User: What is the target?

Reply: It is a BON domain-containing protein from Alphaproteobacteria. The site is a group of helices and neighbouring loops, approached by a nanobody.

User: Here is the target sequence: MTLSARVDSYAEKHAAETAVRRVKGVKAVADEIEVRLPFETKRSDGEIAAAAIERLSWNVSVPKDSVKVTVANGWVTLTGVVDWWFQKEAAEQDIRPLHGVIGVSNQATIKPRVDTASLSDDITHALHRSWFFDPEAVHVRADGGKVVLSGTVHSSHERQIAAETAWSAPGAIDVENDIAVI

And the starting nanobody: QVQLVESGGGLVQAGDSLRLSCAASGRTFSLFAMGWFRQALGKEREFVAVINWDGSSTYYTDSVKGRFTISRDNAKNTVYLQMNSLKPEDTAVYYCARIAFFFGEPSQTPNYYAYWGQGTQVTVSS

This is the structural model for those sequences.
Amino acid sequence: MTLSARVDSYAEKHAAETAVRRVKGVKAVADEIEVRLPFETKRSDGEIAAAAIERLSWNVSVPKDSVKVTVANGWVTLTGVVDWWFQKEAAEQDIRPLHGVIGVSNQATIKPRVDTASLSDDITHALHRSWFFDPEAVHVRADGGKVVLSGTVHSSHERQIAAETAWSAPGAIDVENDIAVI
Amino acid sequence: QVQLVESGGGLVQAGDSLRLSCAASGRTFSLFAMGWFRQALGKEREFVAVINWDGSSTYYTDSVKGRFTISRDNAKNTVYLQMNSLKPEDTAVYYCARIAFFFGEPSQTPNYYAYWGQGTQVTVSS
């Protein structure tokens, strides 16, 4: 599927991409959405960087000094090491709506976990506790913190909950959501 | 995504009581510890009270012990903070937060919380 549009912010582009990925049968998205800022919202790279640093400092979910910001031509690159995926996502969520941002490249890495042996079982248990229909419909496989979800569910909401549950496991560093909506 | 909405804040006099509520969206509320944090003007966000996922354990910062009670109702996806004998020092924005990891121990450290409400103002006049 190819997306083509003009939007006024990176946050709008991100929202459109997220919505399309929820459509049943979409396996790949060719994204031709262009972010074209209105004249009054343009900012220098220095101004964007200062706003980004200040915003990250207010967010208690982003560890102090863990994420570095670089800005080039309105593109923000995030680097550094965080302990958990939700910290990486929190940093990007802070930057996404900032005035002047054309795009975000989140290159922050998640500290690897040594003990991930129970990860698949822990996720499966949490899904069963929160998911009272079809406990055999969703399969969880994990390899060193990389989680693969497969099987079938009846709605995009259920598919999303399964991924969110996998991301809430302390050893998860990547989640591949191969669940089909039927 | 998970949304947390606080309510019950307001302006009160010292010695009064308030009850804060935090409504959580989603089907996974009962998997996660919840906390109340507060932030006074010009200060860092600080721990107030936390409750584990099934309500069996609670922890309080020393300055509120005996005055504040955290509770939860998993059937209603709601966590509460009953605040009695309020003092001017309790003036702050109060935030509800959900811990990042299922079945995890509640933490006094804000960095372990992945979802936060918008906050509700509590002002205690002398």

How do they meet?

Reply: Numbering sequentially along each chain, not by an antibody scheme, the binder's CDR3 lies against target Phe86, Ala126 and Ser168, while CDR1 and CDR2 reach target Arg129. All structures and binding outcomes here are computed, not measured. Each variant is compared with its parent, the best design so far.

User: Binder Leu31 in CDR1 rests on target Ala126 and Arg129, and the backbone of Tyr113 in CDR3 hydrogen-bonds to target Ser61. Does the L31F, Y113F variant hold on more tightly?

Reply: Seemingly not; its predicted grip loosens greatly, and no reliable pose emerges. Phenylalanine may crowd position 31, but either replacement could be responsible.

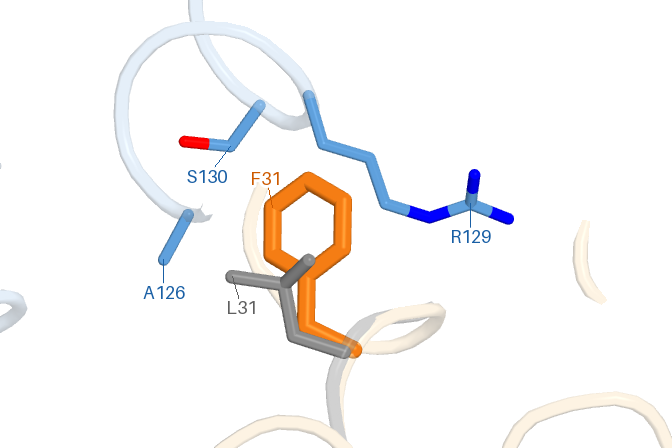
L31F laid onto the parent's pose near target Ala126, Arg129 and Ser130, with the old side chain gray, the new one orange and target residues blue. Only one of the repeated predictions is pictured each time, with dashes for its possible hydrogen bonds; a bond that most other predictions lack is treated as absent in the text.

User: Binder Arg27 in CDR1 grazes target Ser130, Trp131 and Phe132. Rate R27E together with Y113G, at the residue bonded to target Ser61.

Reply: Very harmful, most likely, and the model cannot place the binder confidently. Glutamate might repel target Glu164, or glycine might make CDR3 too flexible.

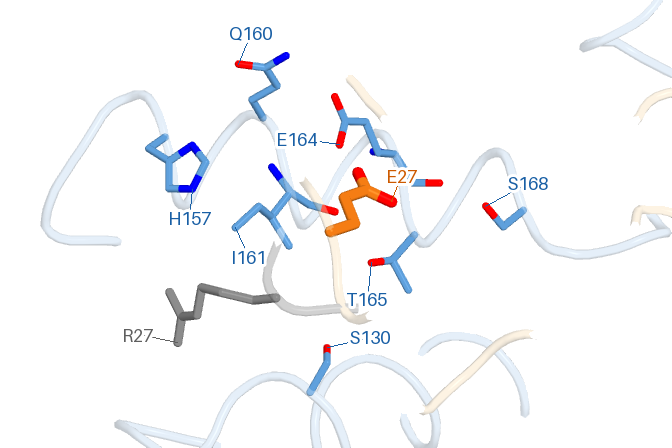
R27E laid onto the parent's pose, with target residues including Ser130, Ile161 and Glu164.

User: What's L31V alone likely to do to binding, given leucine's contact with target Ala126 and Arg129?

Reply: Likely diminish it sharply; no dependable pose is found. Valine is shorter and branches near the backbone, so leucine's shape probably matters beyond its hydrophobicity.

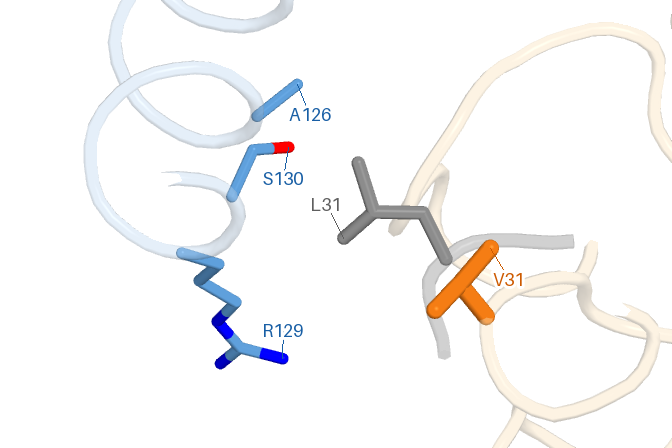
L31V beside target Ala126, Arg129 and Ser130.

User: In the binder's CDR3, Phe101 lies against target Trp84, Phe86, Ser168, Ala169 and Pro170, while Tyr112 brushes the first two. Does F101P with Y112N weaken or strengthen the grip?

Reply: Neither; the predicted grip is essentially unchanged, so the parent stays. The pose shifts: Pro101 meets target Glu164 and Thr165, and Asn112 has no steady partner. Binder Phe102 loses its backbone hydrogen bond to target Ser168, but binder Thr28 and Leu31 gain target Ile161 and Phe132, respectively. Gains may offset losses.

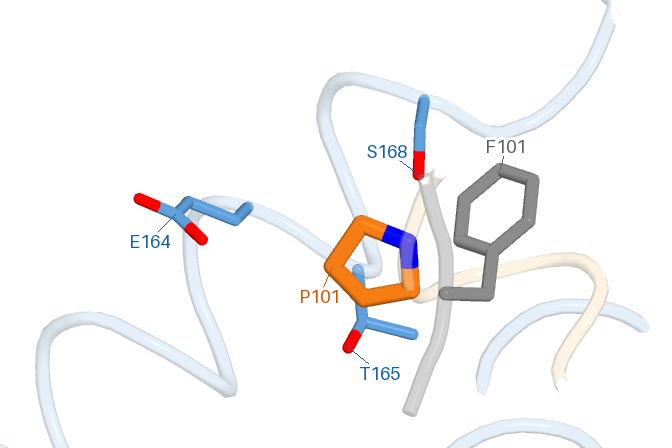
F101P, with the parent laid onto the new pose, near target Glu164, Thr165 and Ser168.

User: Binder Trp53 in CDR2 leans on target Arg129. In which direction does W53L push binding?

Reply: Steeply downward in the prediction, with no trustworthy pose. An aromatic ring can stack against arginine's charged group, which leucine cannot, though tryptophan may also support the binder's own loops.

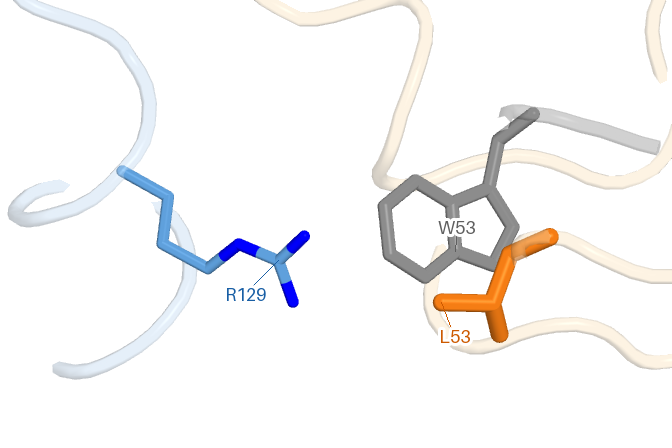
W53L beside target Arg129.

User: Binder Thr28 in CDR1 only skims target Ser130 and Thr165. Is the T28I variant worse at binding than the parent?

Reply: No, it's predicted to be far better, and it becomes the parent. Ile28 packs against target Glu164, although binder Phe101 loses contact with target Ser168. Isoleucine keeps threonine's branching but is larger and nonpolar, so it probably fills space along this helix better.

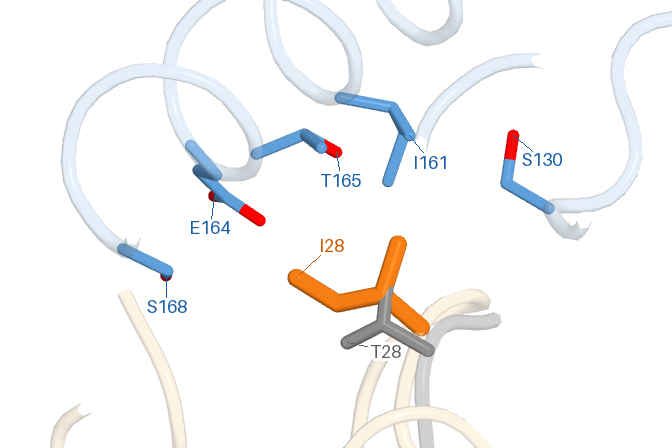
T28I among target Ser130, Ile161, Glu164, Thr165 and Ser168.

User: Binder Ala100 in CDR3 sits against target Phe86. Does the A100D variant hold on more tightly?

Reply: Seemingly not; the modelled grip is much looser and the pose uncertain. Burying a charge against a nonpolar ring is probably costly.

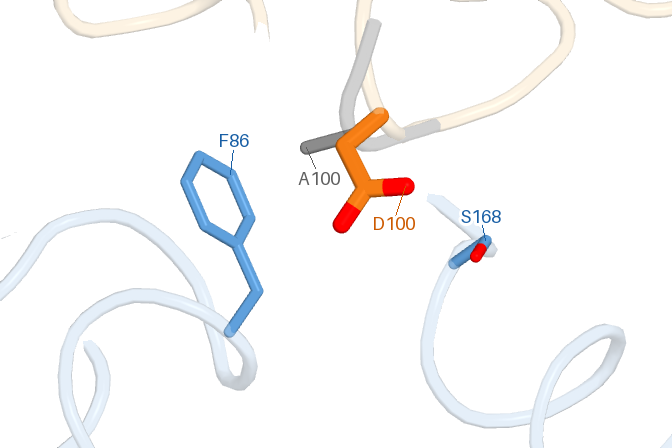
A100D near target Phe86 and Ser168.

User: In the binder's CDR3, Phe103 contacts target Ala126 and Arg129, and Pro110 contacts target Val60. Rate F103L with P110K.

Reply: Strongly harmful, most likely, leaving no convincing pose. The pair removes a ring beside arginine and swaps a rigid, nonpolar residue for a flexible, charged one. Either could explain it.

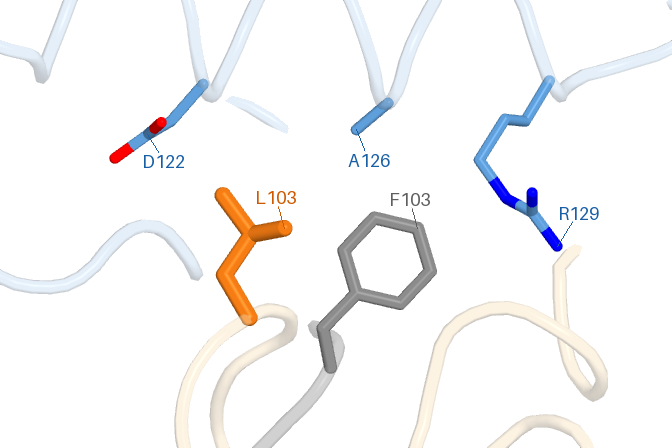
F103L near target Asp122, Ala126 and Arg129.

User: Binder Phe32 in CDR1 touches target Ser168, and binder Tyr112 now rests on target Trp84. What's F32E with Y112W likely to do?

Reply: Likely diminish binding severely; the prediction settles on no clear arrangement. A buried charge at 32 or excess bulk at 112 is plausible, but the two cannot be separated.

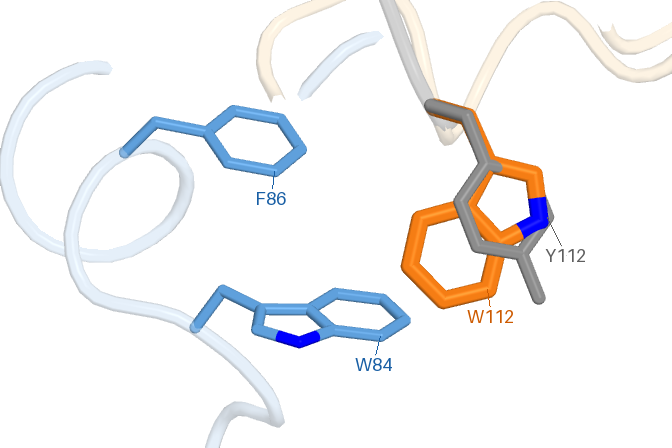
Y112W laid onto the parent's pose near target Trp84 and Phe86.

User: Binder Arg27 now lies against target Trp131 and Ile161, with binder Tyr112 still on target Trp84. Does R27T with Y112L weaken or strengthen the grip?

Reply: It plainly strengthens the predicted grip, and both replacements join T28I in the new parent. Thr27 hydrogen-bonds to target Glu164, while Leu112 just grazes target Phe86. Binder Val2 also meets that glutamate, which binder Ile28 leaves for target Ser130 and Ile161. Binder Asn111 loses its hydrogen bond to target Val60, and binder Phe103 leaves target Ala126. CDR1 may be seated better, but neither replacement can take the credit alone.

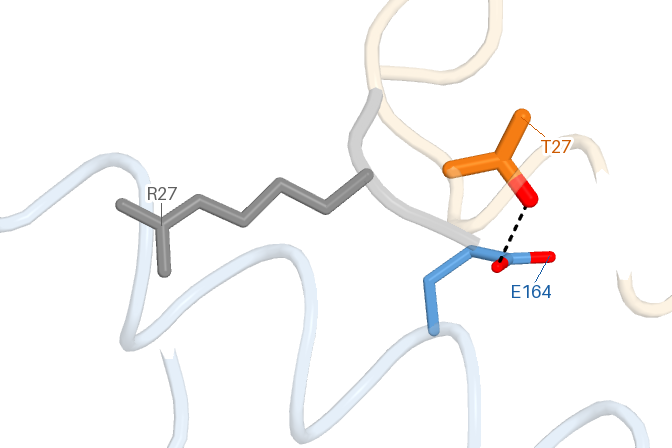
R27T, with the parent laid onto the new pose, beside target Glu164.

User: Binder Phe102 nestles among target Asp122, Ile123, Ala126, Thr165, Ser168 and Ala169, with a backbone hydrogen bond to that serine. Binder Tyr115, also in CDR3, brushes target Glu164. Which way does F102Y with Y115T push binding?

Reply: Far downward, by prediction, and no credible pose remains. So enclosed a pocket may have no room for a hydroxyl, though losing the ring at 115 could also matter.

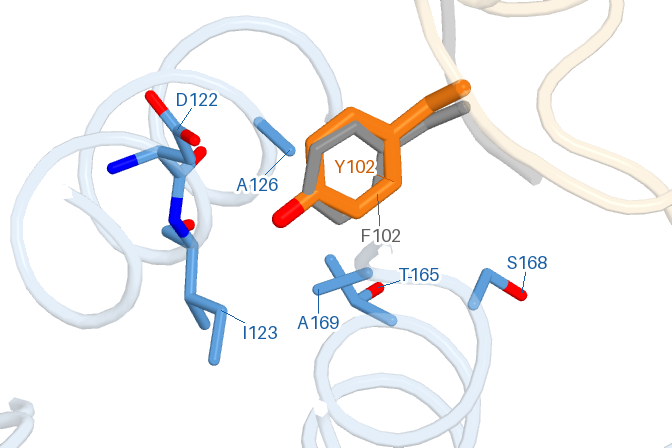
F102Y among target Asp122, Ile123, Ala126, Thr165, Ser168 and Ala169.

User: Back at binder Ala100, against target Phe86, is the A100N variant worse at binding than the parent?

Reply: Yes, plainly worse in the model. Asn100 still touches target Phe86, but binder Phe101 loses that ring. New contacts of binder Phe101 with target Ser168 and binder Ile28 with target Leu127 apparently don't compensate. Together with A100D, this suggests that size or polarity hurts here even without charge.

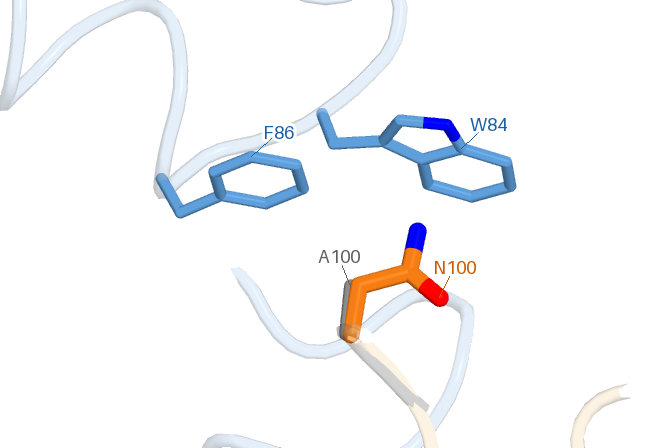
A100N near target Trp84 and Phe86.

User: Binder Ile28 now packs against target Ser130, Phe133 and Ile161, and binder Phe103 against target Arg129. Does the I28T, F103N variant hold on more tightly?

Reply: Seemingly not; its computed grip loosens markedly. Thr28 keeps only target Ser130, and Asn103 moves to target Pro170, while binder Trp53 regains target Arg129. Losing nonpolar contact at 28 fits the earlier T28I result, but F103N may contribute too.

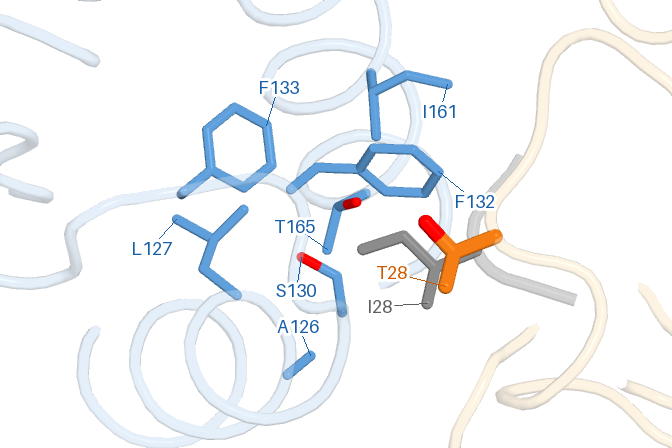
I28T with target residues including Ser130, Phe133 and Ile161.

User: Rate I28N, at that same patch, with A114V, where the binder's CDR3 alanine touches target Phe86.

Reply: Very harmful, most likely, with no pose to rely on. Asparagine probably suits target Phe133 and Ile161 poorly, and valine may crowd target Phe86; their separate effects are unknown.

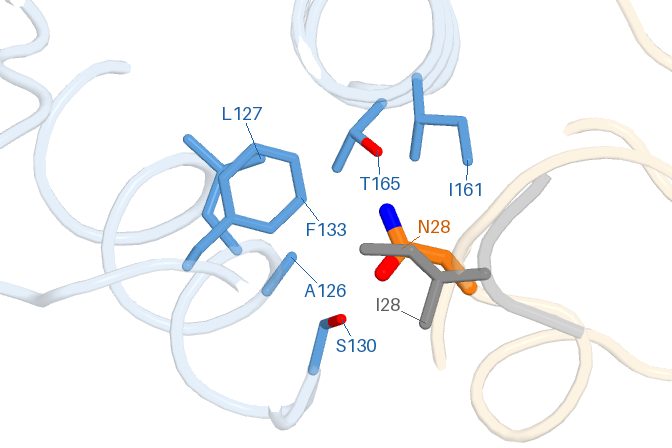
I28N laid onto the parent's pose, with target residues including Ser130, Phe133 and Ile161.

User: Binder Arg98 in CDR3 forms a salt bridge with target Glu164 and a hydrogen bond with target Ser168. Binder Tyr115 skims the same glutamate. What's R98Y with Y115W likely to do?

Reply: Likely diminish binding greatly, with no well-defined pose. Tyrosine cannot keep the salt bridge, a plausible cause, although the larger ring at 115 may also interfere.

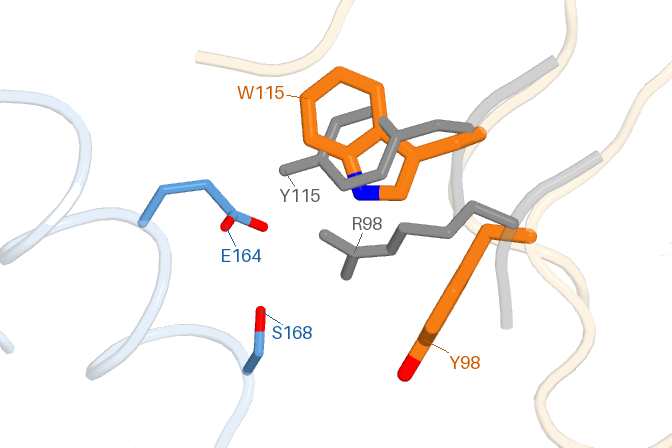
R98Y and Y115W laid onto the parent's pose near target Glu164 and Ser168.

User: Which design comes out best overall?

Reply: The one carrying R27T, T28I and Y112L. It is predicted to bind far better than the start, with a confidently modelled interface.

Its sequence is: QVQLVESGGGLVQAGDSLRLSCAASGTIFSLFAMGWFRQALGKEREFVAVINWDGSSTYYTDSVKGRFTISRDNAKNTVYLQMNSLKPEDTAVYYCARIAFFFGEPSQTPNLYAYWGQGTQVTVSS

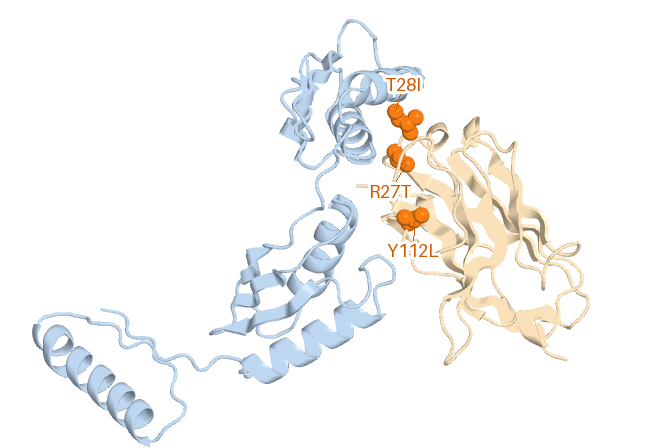
The whole final complex, with the target pale blue, the binder pale orange and side chains that differ from the start as orange spheres.

User: So what does this target want from a binder?

Reply: The predictions favor a largely nonpolar face. The clearest evidence, from single replacements, supports binder Ile28 near target Phe133 and Ile161, Leu31 against target Ala126 and Arg129, and a small Ala100 against target Phe86. They also favor binder Trp53, although its contact with target Arg129 is absent from the final model.

Paired replacements give less certain support to binder Phe102 in the pocket between helices, Phe103 against target Arg129, and Arg98 and Thr27 as polar partners for target Glu164. Binder Pro110, Tyr113 and Trp116 hold the target's Val60 and Ser61 loop, while positions 101 and 112 seem more adaptable.

The predictions argue against larger polar side chains at binder position 100, shortening Leu31, removing the ring at 53 and, more tentatively, polar residues at 28 or added bulk at 102.